User: What is the target, and where does the binder sit?

Reply: It is a 14-3-3 domain-containing protein, possibly just one domain of it. A nanobody is modelled against a mostly helical surface. All structures and binding outcomes here are computed; none is measured.

User: These are the sequences, each numbered sequentially, without an antibody numbering scheme.

Target: MKGDYHRYLAEFQHTDDRKKSSNDALEAYKSAQTIASQELPPTHPIRLGLALNFSVFYYEIMSSPDRACHLAKQAFDDAIAELDTLSEESYKDSTLIMQLLRDNLTLWTSDQDENPSGTGEDPQVEDL

Starting nanobody: EVQLVESGGGLVQAGGSLRLSCVASGITSLTGLHAWYRQPPGNERDWVATIFDDFTAYADSVKGRFTVSRDNAKNTLYLQMNSLEPEDTATYYCWDVRNRIWGQGTLVTVSS

Computed backbone of the complex, before any changes:
């Protein structure tokens, strides 16, 4: 019984550390997103890759599938609307990331329909 | 040499329909990412529609009226334009994003 109390405290401390680290990561992602949106076209592989990883962070770490889907869809749609900004040099990287964004959107909307409480297995989410 | 050739433009009355074609000549594959753009007289090119494998997307101004499609056997990209309005008057271009090739354009004039 006393040993269970020490284990409880350790688990609580791990949870608190994860929340603090998650807040730091969230602020870093928001800052990077602002800079990328100001400096890079929506087809740029750095901007797309950031959107992919940020959407995965919302889905996997923040347990916010609605925000994850919204961010991924917005990044995909913005790139589609401005394909004339896509360089030949970036074509393979950018189109690969766009495919990953679409794959995640398909997966995440299917999971919400089939597993509304989140009781199913976690399928492999694609990131960089 | 690889070229894209648009056709099907012309004069049409408002409410009418046209189907534009974009035929690839040479060794341009129409797989992957392709788009339609338009340039109204005296203005810059505006995005119209995109096809990316089996996914399609449209500018808000043409949603529900325009449909992009592809026939891979004919190396041809299509833009079906319904319920045309005078504001749709423009030169229409197809764009091969991978190869960075524009067609020469086909003029669409919509009269009131």
């Amino acid at each position: 019984m006393k040993g269970d109390y020490h284990r409880y405290l350790a688990e609580f401390q791990h949870t608190d550390d994860r929340k603090k680290s998650s807040n730091d990561a969230l602020e870093a992602y928001k800052s990077a997103q602002t800079i990328a949106s100001q400096e890079l076209p929506p087809t740029h592989p750095i901007r797309l890759g950031l959107a992919l990883n940020f959407s995965v962070f919302y889905y996997e770490i923040m347990s916010s599938p609605d925000r994850a889907c919204h961010l991924a869809k917005q990044a995909f749609d913005d790139a589609i609307a401005e394909l004339d900004t896509l360089s030949e040099e970036s074509y393979k990287d950018s189109t690969l990331i766009m495919q990953l964004l679409r794959d995640n959107l398909t997966l995440w909307t299917s999971d919400q329909d089939e597993n509304p409480s989140g009781t199913g297995e976690d399928p492999q989410v694609e990131d960089l | 040499e690889v070229q894209l050739v648009e056709s099907g433009g012309g004069l049409v009355q408002a409410g009418g329909s046209l189907r534009l074609s974009c035929v690839a000549s040479g060794i341009t594959s129409l797989t992957g990412l392709h788009a339609w753009y338009r340039q109204p007289p005296g203005n810059e090119r505006d995005w119209v529609a995109t096809i990316f494998d089996d996914f399609t997307a449209y500018a808000d101004s043409v949603k529900g009226r325009f449909t992009v499609s592809r026939d891979n056997a004919k190396n041809t990209l299509y833009l079906q334009m319904n319920s045309l309005e005078p504001e749709d008057t423009a030169t229409y271009y197809c764009w091969d994003v991978r190869n960075r090739i524009w067609g020469q354009g086909t003029l669409v004039t919509v009269s009131s």

Is T50I, in CDR2, a better binder than this first baseline?

Reply: No, it is predicted to be poorer. The binder's Thr50 rests against target Ile80 and Leu83, whereas the variant has no reliable pose. Isoleucine adds bulk and removes a hydroxyl, and either might matter.

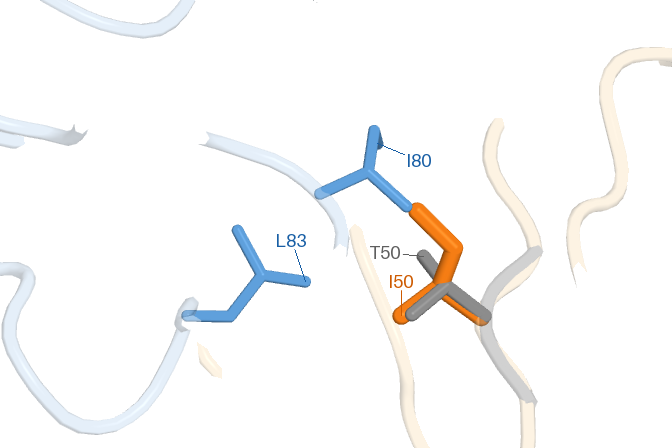
T50I is laid onto the earlier pose near target Ile80 and Leu83, with the old side chain gray, the new one orange and target residues blue. These views use one predicted model apiece and draw its polar contacts as dashes; the discussion ignores those that don't recur across predictions.

User: Does G32D, in CDR1, reduce binding?

Reply: No, it increases predicted binding and becomes the baseline. Gly32 only grazes target Tyr91, while Asp32 hydrogen-bonds to it, probably because a carboxylate suits the tyrosine hydroxyl. The binder's Trp95 also gains target Leu83 and Asp84, though its Val97 loses Leu86.

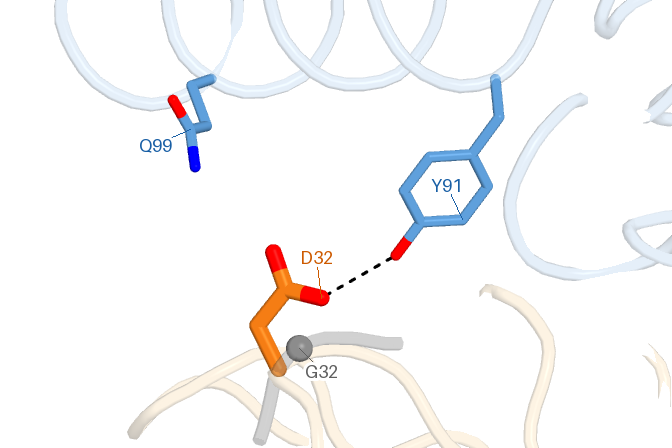
G32D is shown with target Tyr91 and Gln99.

User: Which describes F52L, in CDR2: stronger or weaker than the baseline?

Reply: Weaker, by prediction. Phe52 lies against target Phe76, Thr95, Met98 and Gln99, but the leucine variant cannot be placed with confidence. This largely nonpolar patch may need an aromatic ring's broad face.

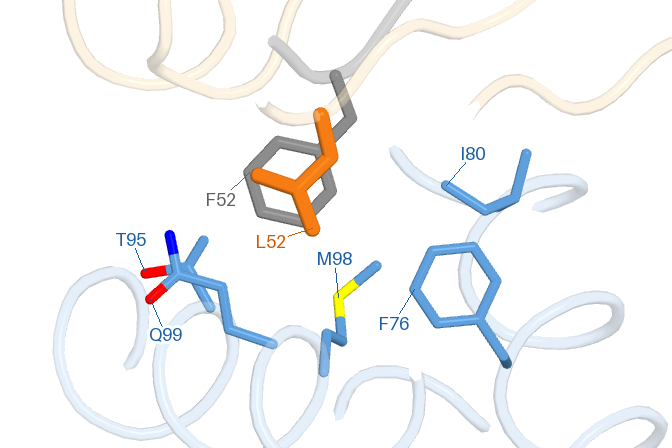
F52L is shown with target Phe76, Ile80, Thr95, Met98 and Gln99.

User: Is the effect of R100L, in CDR3, positive, negative or null?

Reply: Strongly negative for predicted affinity. Arg100 hydrogen-bonds to the target's Leu86 backbone and touches Glu88; with leucine, the pose is uncertain. A long, positive hydrogen-bond donor plausibly suits this acidic spot.

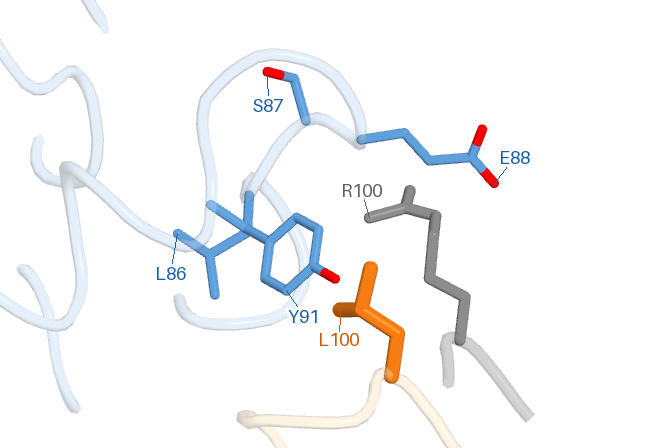
R100L is shown with target Leu86, Ser87, Glu88 and Tyr91.

User: True or false: F52Y changes binding very little.

Reply: True in the model, so the baseline stays. Tyr52 keeps target Phe76 but loses Thr95, Met98 and Gln99. The binder's Phe55 also leaves Arg102, and Trp95 leaves Leu83 and Asp84. These losses don't explain the level outcome, though keeping a ring may help.

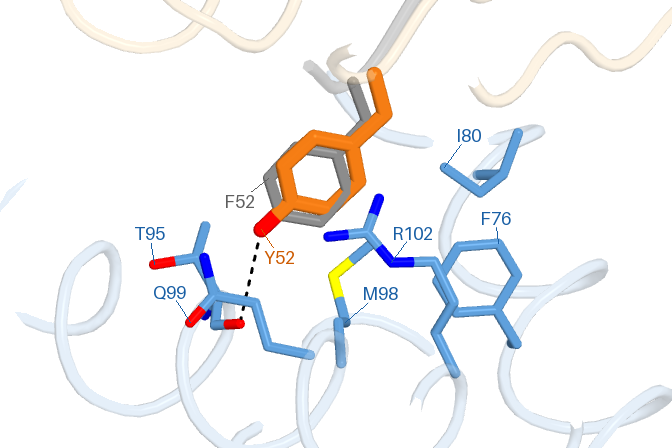
F52Y is shown with target Phe76, Ile80, Thr95, Met98, Gln99 and Arg102.

User: What happens to binding with V97L, in CDR3?

Reply: Predicted binding deteriorates sharply. Val97 nestles against target Leu83 and Tyr91, and no dependable pose emerges with leucine. Both are hydrophobic, so shape is the likelier problem.

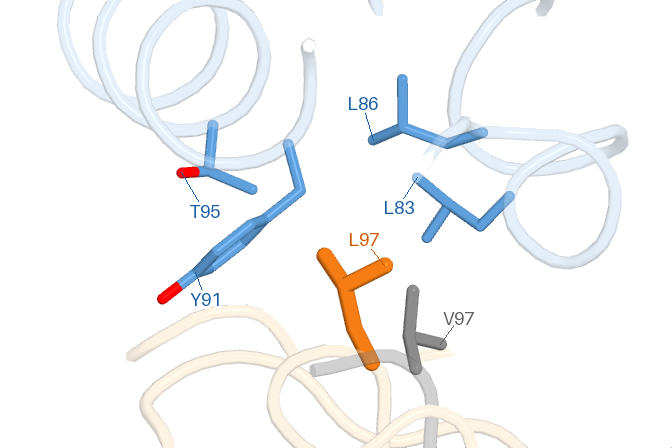
V97L is shown with target Leu83, Leu86, Tyr91 and Thr95.

User: Is A57W, in CDR2, a better binder than the baseline?

Reply: No, they are predicted to be on par, and it is dropped. Ala57 merely brushes target Ile80, while Trp57 covers Phe76 and Ile80. The binder's Trp102 gains Asp84, but Phe55 loses Phe76 and Trp95 loses Leu83, so the changes may cancel.

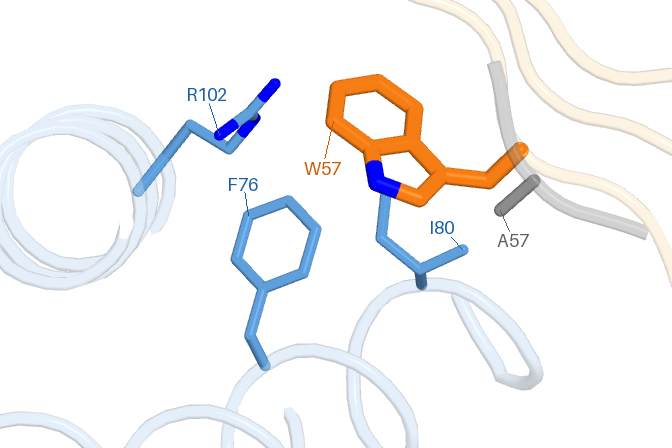
A57W is shown with target Phe76, Ile80 and Arg102.

User: Does F52Y/V97F reduce binding?

Reply: No, predicted binding holds, and the baseline stays. The pose shifts: Tyr52 meets target Tyr91 and Thr95, leaving Phe76, Met98 and Gln99, while Phe97 keeps Tyr91 and trades Leu83 for Leu86. The binder's Asp60 gains a salt bridge to Lys73, but Leu33 loses Leu83 and Arg98 loses Tyr91. Position 97 can apparently take a larger residue when the interface rearranges.

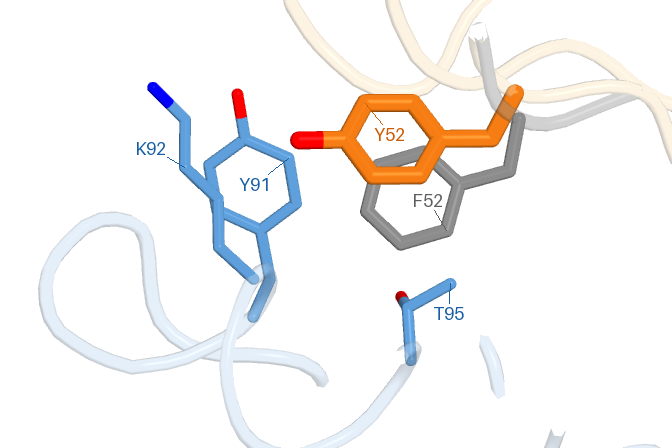
F52Y is shown near target Tyr91, Lys92 and Thr95, with the old binder laid onto the new pose.

User: Is T31G/L33I, in CDR1, stronger or weaker than the baseline?

Reply: Stronger, by prediction, and both mutations are carried forward. Position 31 makes no lasting contact before or after. Leu33 touches target Leu83 and Tyr91, whereas Ile33 meets Thr95. The binder's framework Tyr37 gains a hydrogen bond to Asp84, and Phe52 and Ala57 settle against Ile80, though Trp95 loses Leu83. The loop may sit differently, but neither mutation can be credited alone.

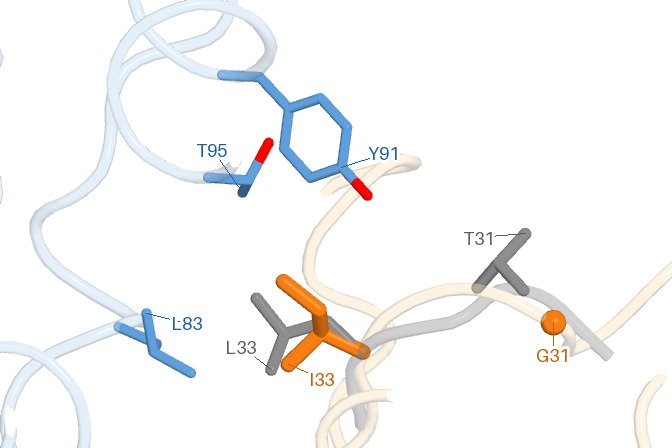
T31G/L33I is shown with target Leu83, Tyr91 and Thr95.

User: Is the effect of F55Q, in CDR2, positive, negative or null?

Reply: Negative for predicted affinity. Phe55 leans on target Phe76 and Arg102, while Gln55 finds no steady partner and the binder adopts a different pose. A ring can lie against both aromatic and arginine side chains, which a flexible amide probably does less well.

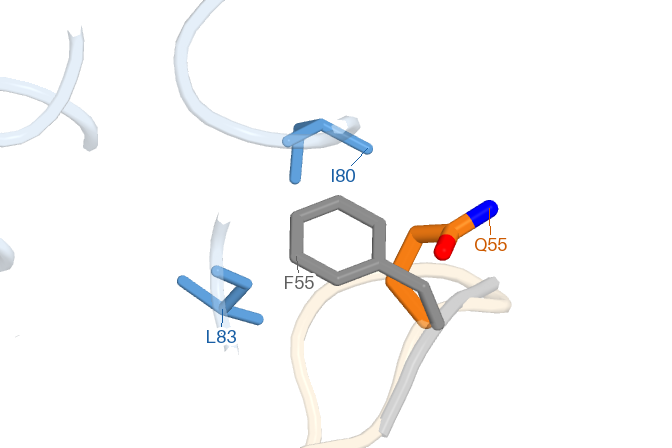
F55Q is shown near target Ile80 and Leu83, with the old binder laid onto the new pose.

User: True or false: W95G, in CDR3, changes binding very little.

Reply: False; predicted binding falls steeply. Trp95 lies against target Asp84, and with glycine the placement is unreliable. That contact alone hardly explains so large a loss, so the ring may also support the CDR3 loop.

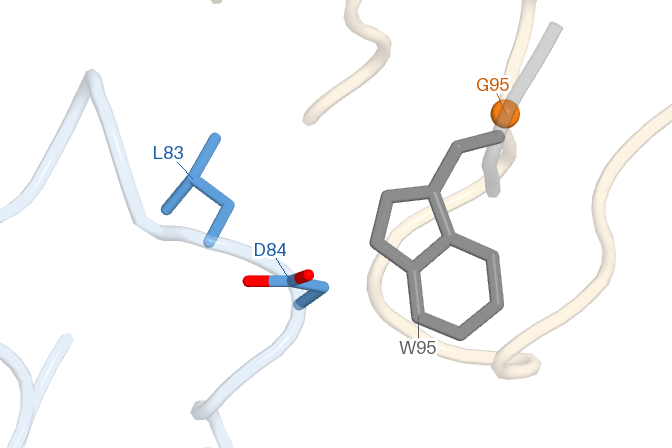
W95G is shown with target Leu83 and Asp84.

User: What happens to binding with I33V/F52T?

Reply: It is expected to deteriorate greatly. In the baseline, Ile33 touches target Thr95, and Phe52 covers Ile80, Thr95 and Met98; the variant has no trustworthy pose. Both side chains shrink, perhaps leaving this surface uncovered, but their effects cannot be separated.

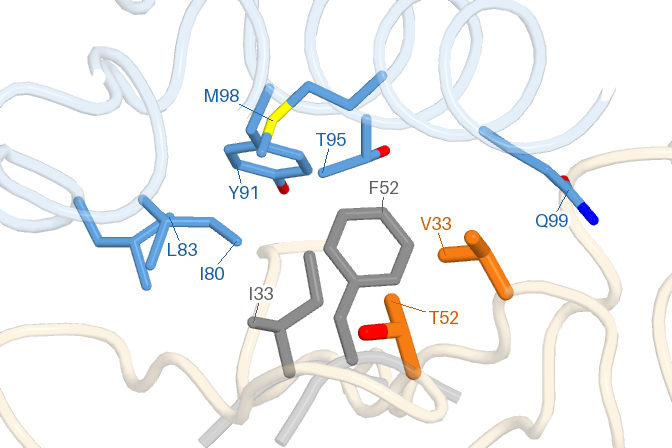
I33V/F52T is shown with target Ile80, Leu83, Tyr91, Thr95, Met98 and Gln99.

User: Is F52R/V97L a better binder than the baseline?

Reply: No, it is predicted to be far poorer. Phe52's contacts with target Ile80, Thr95 and Met98, and Val97's with Leu83 and Tyr91, give way to an uncertain pose. A charge may suit that patch badly, but V97L alone was very damaging on an earlier baseline, so arginine's share is unknown.

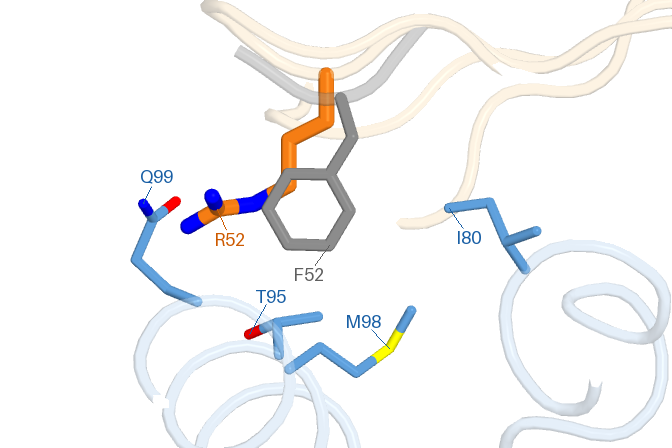
F52R is laid onto the earlier pose near target Ile80, Thr95, Met98 and Gln99.

User: Does F52W reduce binding?

Reply: No, it increases predicted binding and becomes the baseline. Trp52 keeps target Ile80, Thr95 and Met98 and also reaches Phe76 and Gln99, so its larger ring system likely fills the patch better. The binder's Phe55 gains Ile80, although Thr50 loses a hydrogen bond to that residue's backbone.

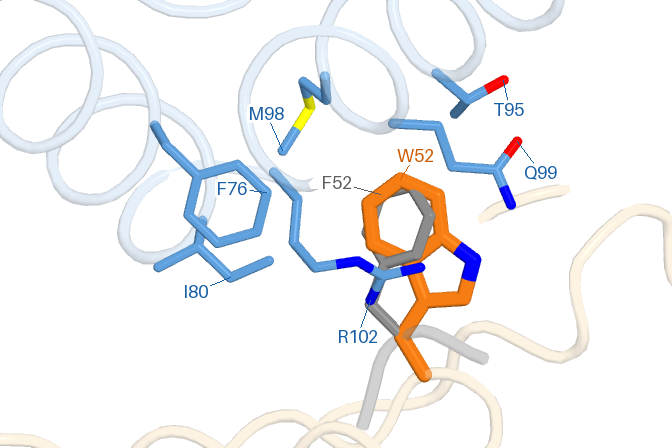
F52W is shown with target Phe76, Ile80, Thr95, Met98, Gln99 and Arg102.

User: Is F55S stronger or weaker than the baseline?

Reply: Much weaker, by prediction. Phe55 contacts target Phe76, Ile80 and Arg102. In a shifted pose, Ser55 hydrogen-bonds to the Ile80 backbone and touches Leu83, while the binder's Tyr37 loses its hydrogen bond to Asp84. The new bond seems a poor substitute for the ring.

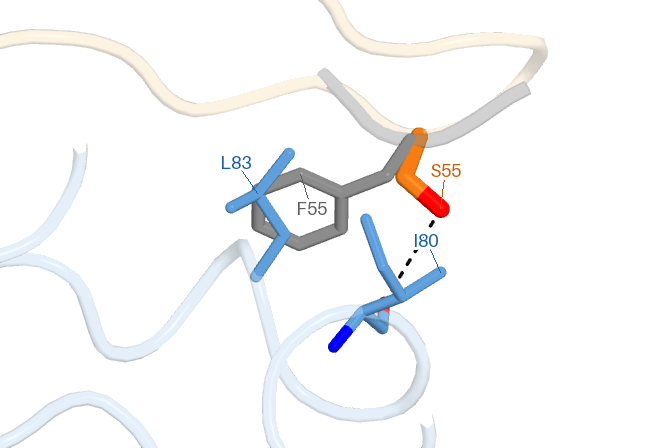
F55S is shown near target Ile80 and Leu83, with the old binder laid onto the new pose.

User: Is the effect of T50I/W52Q positive, negative or null?

Reply: Strongly negative for predicted affinity. Thr50 touches target Ile80, and Trp52 spans Phe76, Ile80, Thr95, Met98 and Gln99, but the variant finds no convincing pose. Losing the ring probably hurts, though T50I was unfavorable alone and may contribute.

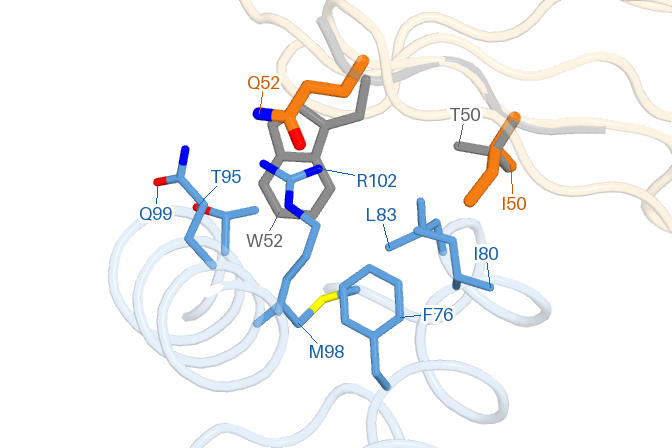
T50I/W52Q is laid onto the earlier pose near target Phe76, Ile80, Leu83, Thr95, Met98, Gln99 and Arg102.

User: Which design is best overall?

Reply: The one carrying T31G/G32D/L33I/F52W. It is predicted to bind far better than the start, with a confidently modelled interface.

Final nanobody: EVQLVESGGGLVQAGGSLRLSCVASGITSLGDIHAWYRQPPGNERDWVATIWDDFTAYADSVKGRFTVSRDNAKNTLYLQMNSLEPEDTATYYCWDVRNRIWGQGTLVTVSS

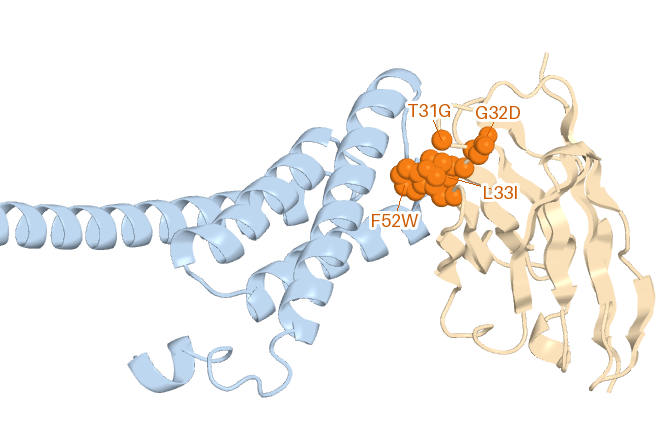
The final complex shows the target in pale blue, the binder in pale orange and side chains that differ from the start as orange spheres.

User: What does this target want from a binder?

Reply: The predictions favor aromatic cover around target Phe76, Ile80 and Met98: tryptophan at binder position 52 and phenylalanine at 55, with Trp47, Thr50 and Ala57 also against Ile80. Target Asp84 takes hydrogen bonds from binder Tyr37 and is flanked by Trp95 and Trp102. In CDR3, Val97 suits target Leu83 and Tyr91, Arg98 lies against Tyr91, and Arg100 sits by Glu88. In CDR1, the predictions favor Asp32 and the Gly31/Ile33 pair, although these are not among the final design's main contacts.

They disfavor giving up the ring at 52, small or polar replacements at 55, isoleucine at 50, glycine at 95, and leucine at 97 or 100. Extra bulk at 57 brings no predicted gain, and a new contact seems to help only if the surrounding interface holds together.